Researcher: The target is a LysM peptidoglycan-binding domain-containing protein from Nocardiaceae, possibly just one domain of it: MSKKYKVVSGDTLSGLANRFYGDGSLFMVIAIPNDILNPDFIRVGQVLLIPGLSQKYRVTVGDTLSSVAEQFYGDCSMDALIAAANHLSVNDDLSFGQVLRIPDL

The starting nanobody, numbered sequentially along its chain: QVQLQESGGGLVQAGGSLRLSCAASGRTLSSYSVGWFRQAPGTEREFVAAITWRGGTTYYADSVKGRFTISIDKAKNTVYLQMNSLKPEDTAVYYCAAGFIGVRESWASYWGQGTQVTVSS

Backbone model:
């Protein structure tokens, strides 16, 4: 389940990703749903949607990032959000049995 | 798989205007952002402007702010860069890129081949 978070002085997206997910490299999981084009510039008082990352999905035969995005979001172009959550490129193939974190918006 | 094709480059005098187009094919870009980067000879490629497909949020490099406008025509799956008040220092190859583009080219998943813009004095 997602949370709303109000930015305070000293926050960065990487710092928030580290705080909420234990992994600062997941900052794009926050940037994407918040329409942030420059993740180095967030403002004090800005309210961010912080996606949940507890939902998981085991890849089956024929799955692609696009097909999984269609399944969970009704939108195959959300494949980039799933890719970000799993340290993948949108162009990466999925392996049978691979477990994906599915951001919960 | 997204394919990007730039067009609209050319030679223009300083103070003039030019509109670049970036036509996307393959699939819709609804959750992506699309942007423009440029590279002059002997320099690193630099960020110019980006727009989010869904929300229409824009971001501009300081060097072009107020002169360039990025926009989307969703029906044509095309992004435009309107370049006004052009200066010789705007001379570069302009590249369209798509993905989760911020100011860093490393975040782009798809790139076009580039279109030359030359601004003469």
């Amino acid at each position: 389940m997602s949370k709303k978070y109000k930015v305070v002085s000293g926050d960065t997206l990487s710092g928030l990703a580290n705080r909420f997910y234990g992994d600062g490299s997941l900052f794009m999981v926050i940037a994407i749903p918040n329409d942030i084009l420059n993740p180095d510039f967030i403002r004090v008082g800005q309210v961010l949607l912080i996606p949940g990352l507890s939902q998981k999905y085991r890849v089956t035969v024929g799955d692609t990032l696009s097909s999984v995005a269609e399944q969970f979001y009704g939108d195959c172009s959300m494949d980039a959000l799933i890719a970000a959550a799993n340290h993948l490129s949108v162009n990466d193939d999925l392996s049978f049995g691979q477990v994906l974190r599915i951001p919960d918006l | 798989q997204v394919q990007l094709q730039e067009s609209g480059g050319g030679l223009v005098q300083a103070g003039g205007s030019l509109r670049l187009s970036c036509a996307a094919s393959g699939r819709t870009l609804s959750s992506y952002s699309v942007g423009w980067f440029r590279q002059a000879p002997g320099t690193e490629r630099e960020f110019v402007a980006a727009i989010t497909w869904r929300g229409g949020t824009t971001y501009y490099a300081d060097s072009v702010k107020g002169r360039f406008t990025i926009s989307i025509d969703k029906a044509k799956n095309t992004v435009y860069l309107q370049m006004n008040s052009l200066k010789p220092e705007d001379t570069a190859v302009y590249y369209c890129a798509a993905g989760f583009i911020g100011v860093r080219e490393s975040w782009a998943s798809y790139w076009g081949q580039g279109t030359q813009v030359t601004v003469s004095s």

Modeller: All structures and binding changes here are computational predictions, not measurements.

Researcher: Does the first trial, T57R with T58F, improve binding to the target?

Modeller: No, it makes predicted binding worse. In the binder's CDR2, Thr57 hydrogen-bonds to target Asp35, while Thr58 only grazes target Leu37. The variant cannot be placed reliably, so its contacts are unknown, and neither replacement can be singled out. The starting design stays.

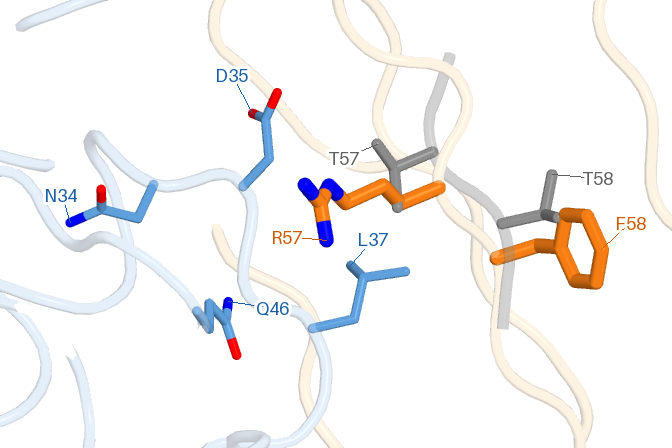
T57R and T58F near target Asp35 and Leu37, with old side chains in gray, new ones in orange and target residues in blue. The close-ups each come from a single predicted structure, whose polar contacts are dashed; some don't hold up in repeat predictions, and the text doesn't count them.

Researcher: Would the Y110S variant bind more weakly than the starting design, or more strongly?

Modeller: Probably neither; the predictions are roughly equal. Tyr110 in CDR3 rests against target Val90, whereas serine finds no lasting contact. The binder shifts, its Ser30 and Ser31 lose hydrogen bonds, and its Tyr32 gains contact with target Ile32, which may compensate. Tyr110 stays.

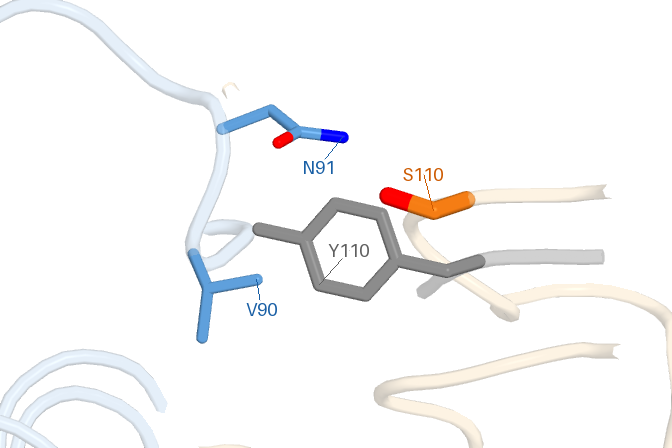
Y110S beside target Val90 and Asn91.

Researcher: Does the S31W variant retain less affinity?

Modeller: No, it is predicted to hold more. Ser31 in CDR1 hydrogen-bonds to target Asp75 and Ser77. Tryptophan gives up those side-chain bonds here, but keeps the backbone bond to Ser77 and the packing against Ser77 and Met78, and also reaches target Pro33. Its broad ring probably buries more nonpolar surface. This becomes the best design so far.

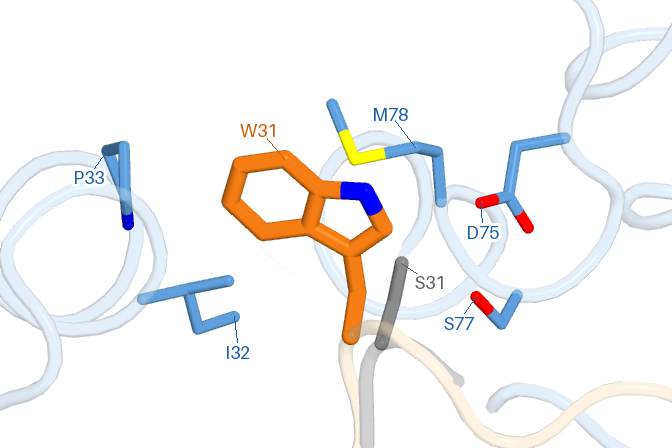
S31W among target Ile32, Pro33, Asp75, Ser77 and Met78.

Researcher: Is the binder worse after Y32K than the best design so far?

Modeller: Yes, it is predicted to bind far worse. Tyr32 in CDR1 lies against Ser77, Asp79 and Ala80 on a target helix and hydrogen-bonds to Asp79. Lysine forms a salt bridge with Asp79 but loses the packing, and binder Ser30 and Trp31 also lose contacts with Ser77. A flexible charged chain apparently cannot stand in for the ring, so Tyr32 stays.

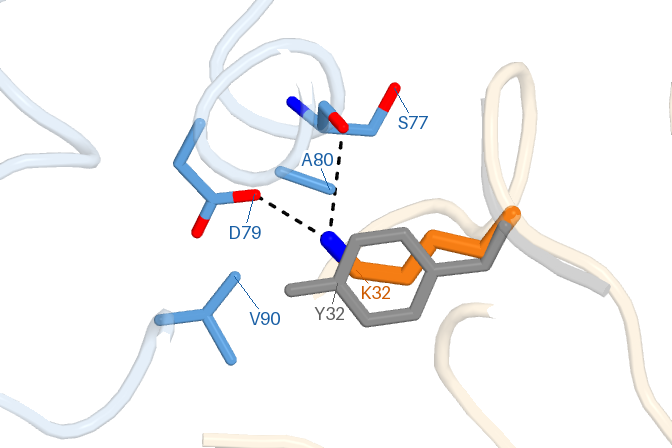
Y32K beside target Ser77, Asp79 and Ala80.

Researcher: With L29M and G56P together, does it hold the target more tightly?

Modeller: Seemingly not; its modelled grip stays similar. Position 29 in CDR1 only brushes target Ser77, as leucine or methionine. Gly56 in CDR2 skims target Asp35, and proline makes no consistent contact. Both sit at the fringe, which may explain the small effect. Neither is kept.

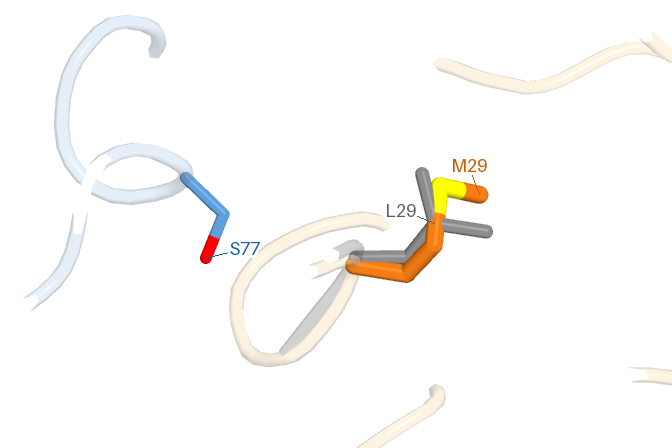
L29M near target Ser77.

Researcher: Do I101V and V103Q together improve binding?

Modeller: Yes, in the prediction. Both are in CDR3. Position 101 has only glancing contact with target Leu37 before and after. Val103 lightly touches target Leu37 and Asn38, while glutamine's amide hydrogen-bonds to Asn38. That bond is a plausible contributor, but this trial does not separate the replacements. Both join the best design so far.

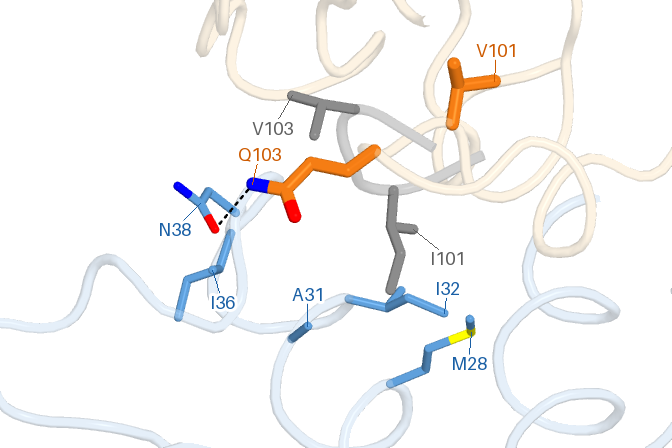
V103Q and I101V near target Met28, Ile32, Ile36 and Asn38.

Researcher: Would T57E make binding weaker or stronger?

Modeller: Weaker, the prediction says. Binder Thr57 hydrogen-bonds to target Asp35, whereas glutamate merely lies against it, putting like charges together. Binder Arg54 gains a salt bridge to Asp35, apparently without making up the loss. A small hydroxyl side chain seems to suit this spot, and Thr57 stays.

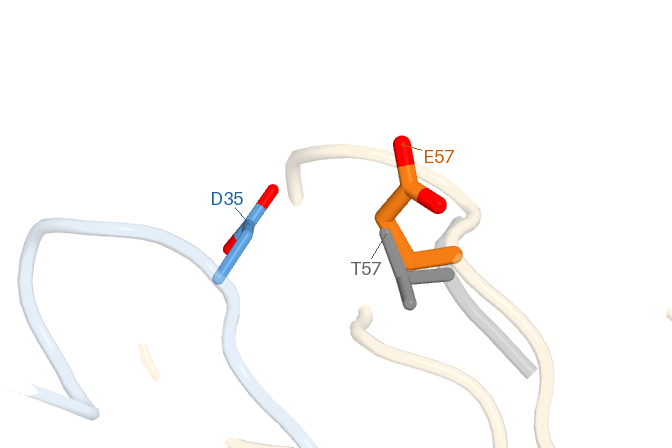
T57E beside target Asp35.

Researcher: Does the S109I variant retain less affinity?

Modeller: Yes, far less is predicted. Ser109 in CDR3 hydrogen-bonds to target Ser89 and, through its backbone, to Asn91. Isoleucine loses these bonds and leans on target Val90, while binder Tyr110 loses its own contact there. The branched, nonpolar side chain probably disturbs a polar fit against this target loop. Ser109 stays.

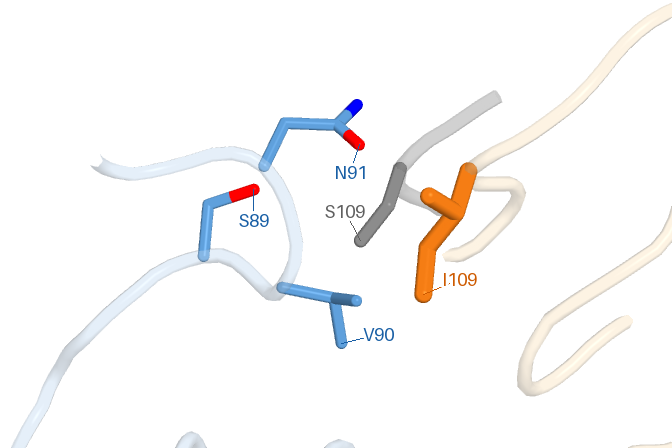
S109I beside target Ser89, Val90 and Asn91.

Researcher: Is the binder worse after V101W?

Modeller: Yes, it is expected to bind worse. Binder Val101 just grazes target Leu37. Tryptophan extends toward target Met28 and Asn38 as well, but settles firmly against none of them. The contacts don't explain the decline, though the ring may be too bulky here. Val101 stays.

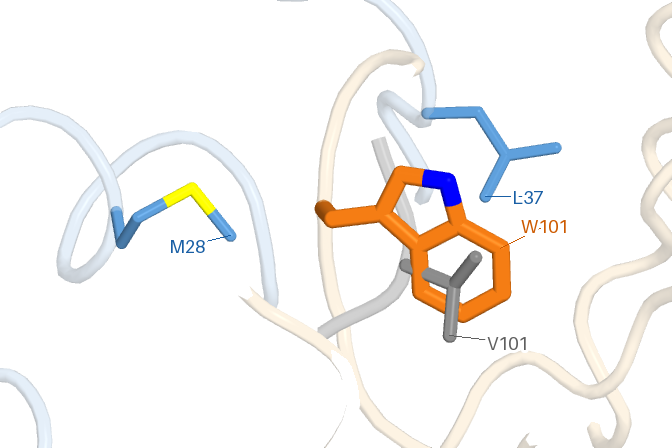
V101W near target Met28 and Leu37.

Researcher: Does the W31G variant hold on more tightly?

Modeller: Seemingly not; its modelled grip loosens greatly. In the best design so far, Trp31 covers target Ile32, Pro33, Ser77 and Met78 and also hydrogen-bonds to Asp75. Glycine keeps only the backbone bond to Ser77. Binder Arg27 and Ser30 gain hydrogen bonds, but Thr52 and Thr57 lose theirs to target Asp35. Removing the ring likely leaves a gap, and Trp31 stays.

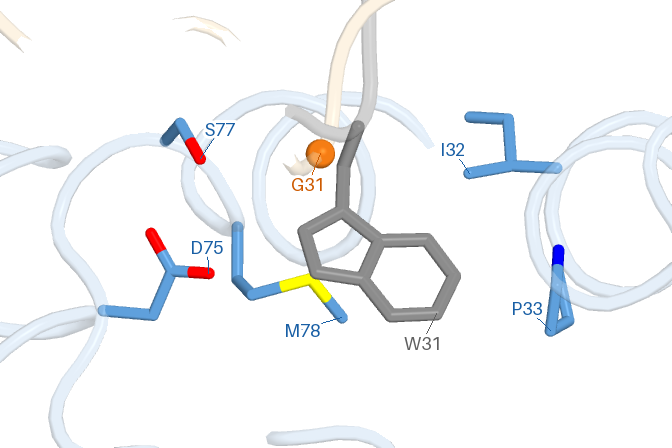
W31G among target Ile32, Pro33, Asp75, Ser77 and Met78.

Researcher: Does Y110D improve binding?

Modeller: No, predicted binding gets worse. Binder Tyr110 now rests against target Val90 and Asn91, and aspartate keeps no stable contact. Serine also lost contact, at no clear cost, in an earlier design. The difference may be aspartate's negative charge facing an acidic target, or the changed background. Tyr110 stays.

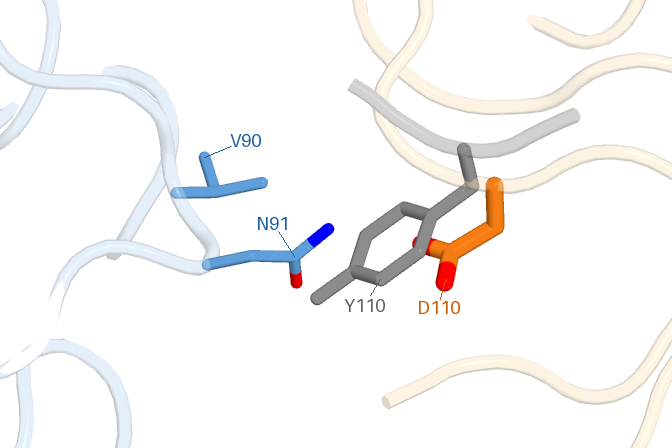
Y110D beside target Val90 and Asn91.

Researcher: Would the I51L variant bind more weakly or more strongly?

Modeller: Probably neither; they are computed to be roughly equal. Position 51 in CDR2 only skims target Leu37 with either residue, so exchanging similar nonpolar side chains presumably changes little. Ile51 stays.

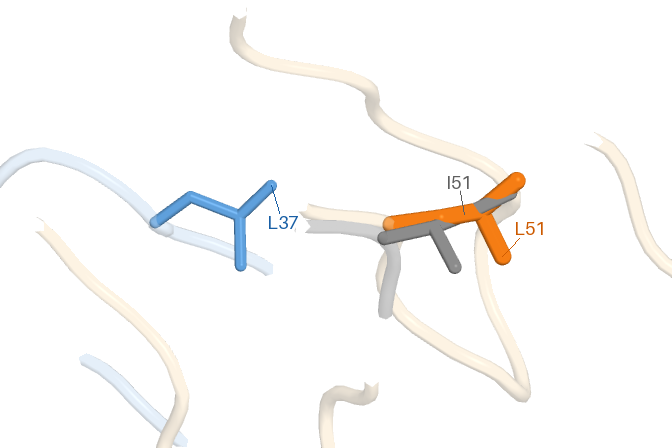
I51L near target Leu37.

Researcher: Does the W31S variant retain less affinity?

Modeller: Yes, it is predicted to retain far less. Serine, the binder's original residue, still hydrogen-bonds to target Asp75 and Ser77 and touches Met78, but cannot reach target Ile32 or Pro33. Binder Tyr32 also loses contact with target Ala80. Together with the glycine result, this suggests that the ring's coverage matters more than the hydrogen bonds. Trp31 stays.

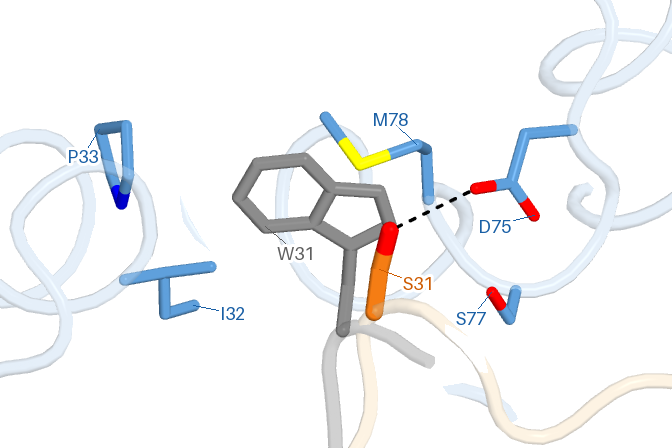
W31S among target Ile32, Pro33, Asp75, Ser77 and Met78.

Researcher: Is the binder worse after T52S?

Modeller: No, it is predicted to bind better. Thr52 in CDR2 hydrogen-bonds to target Asp35 and presses against Asp35 and Leu37. Serine keeps the bond without that packing, and binder Thr57 now meets Leu37. Dropping the methyl group may let the loop settle more comfortably. This becomes the best design so far.

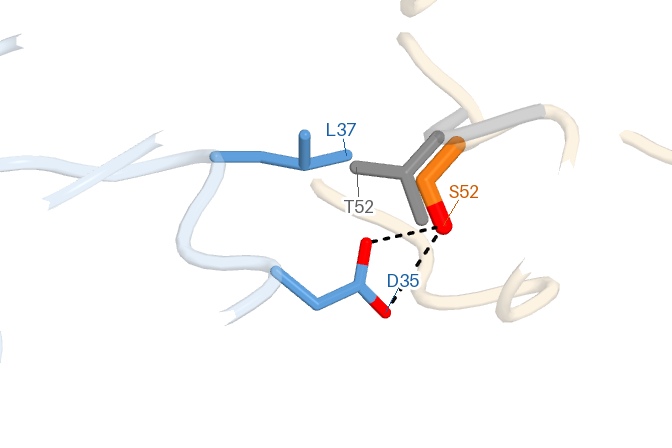
T52S beside target Asp35 and Leu37.

Researcher: Does the F100G variant hold on more tightly?

Modeller: Seemingly not; its predicted grip loosens. Phe100 in CDR3 sits against Met28, Ala31 and Ile32, a nonpolar face of a target helix. Glycine only brushes target Ile32 and Ala80. Binder Val101 picks up contact with Met28, and Tyr59 bonds to target Asn38, but these apparently cannot replace the ring. Phe100 stays.

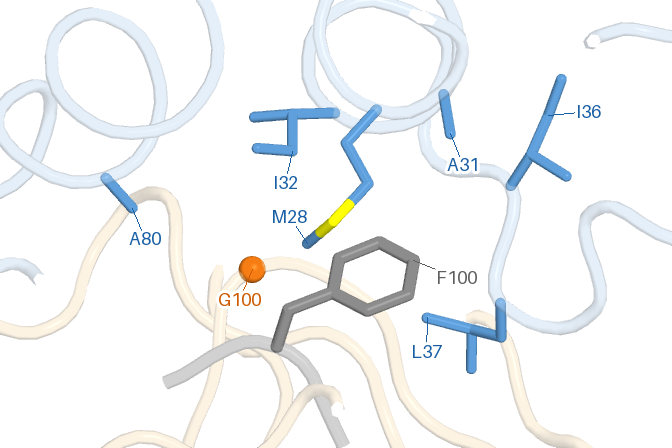
F100G near target Met28, Ala31, Ile32 and Ala80.

Researcher: Does W107Y improve binding?

Modeller: No, it makes modelled binding worse. Trp107 in CDR3 spans target Phe27, Met28 and Pro39. Tyrosine keeps Phe27 and Met28 but loses Pro39. Despite new contacts from binder Tyr59 and Phe100, the smaller ring seems to cover this patch less well. Trp107 stays.

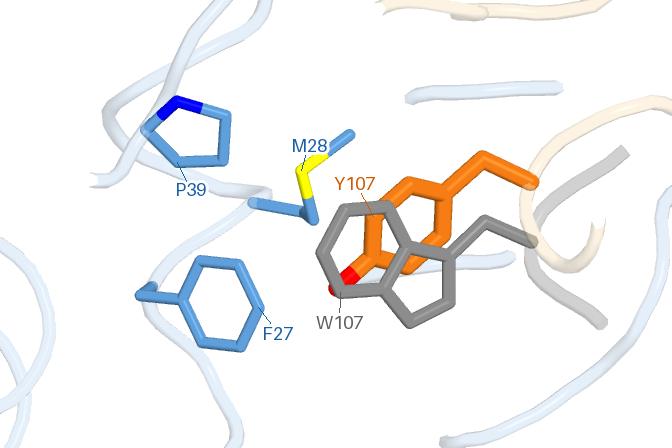
W107Y beside target Phe27, Met28 and Pro39.

Researcher: Which design is best overall?

Modeller: The one carrying S31W, T52S, I101V and V103Q. It is predicted to bind far better than the start, with a confidently modelled interface: QVQLQESGGGLVQAGGSLRLSCAASGRTLSWYSVGWFRQAPGTEREFVAAISWRGGTTYYADSVKGRFTISIDKAKNTVYLQMNSLKPEDTAVYYCAAGFVGQRESWASYWGQGTQVTVSS

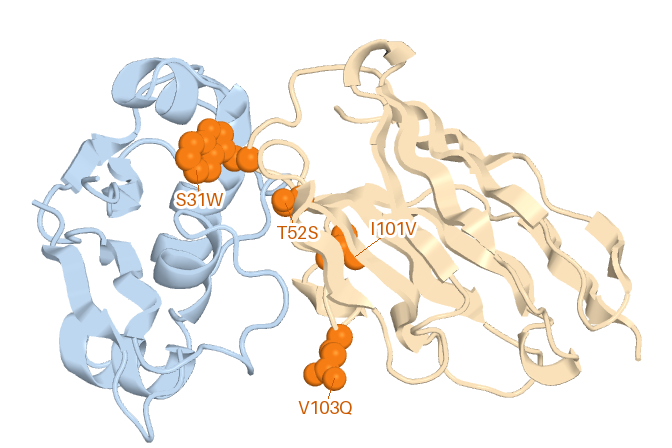
The whole final complex, with the target in pale blue, the binder in pale orange and side chains that differ from the start as orange spheres.

Researcher: What does this target want from a binder?

Modeller: The predictions favor aromatic rings over its nonpolar patches: binder Trp31 on target Pro33 and Met78, Tyr32 on Ser77 and Ala80, Phe100 on Met28, Ala31 and Ile32, and Trp107 on Phe27, Met28 and Pro39. They favor small hydroxyl side chains at its loops, with binder Ser52 and Thr57 at target Asp35, and Ser109 by Ser89 and Asn91.

Binder Val101 and Gln103 are favored as a pair, though the glutamine's bond to target Asn38 is not evident in the final model. Binder Arg27 pairs with target Asp79, and Tyr59 lies against target Leu37 and Asn38, but no trial replaces either.

The predictions argue against shrinking the rings at binder positions 31, 100 and 107, trading Tyr32 for lysine, adding bulk at 101 or 109, and placing acidic side chains at 57 or 110.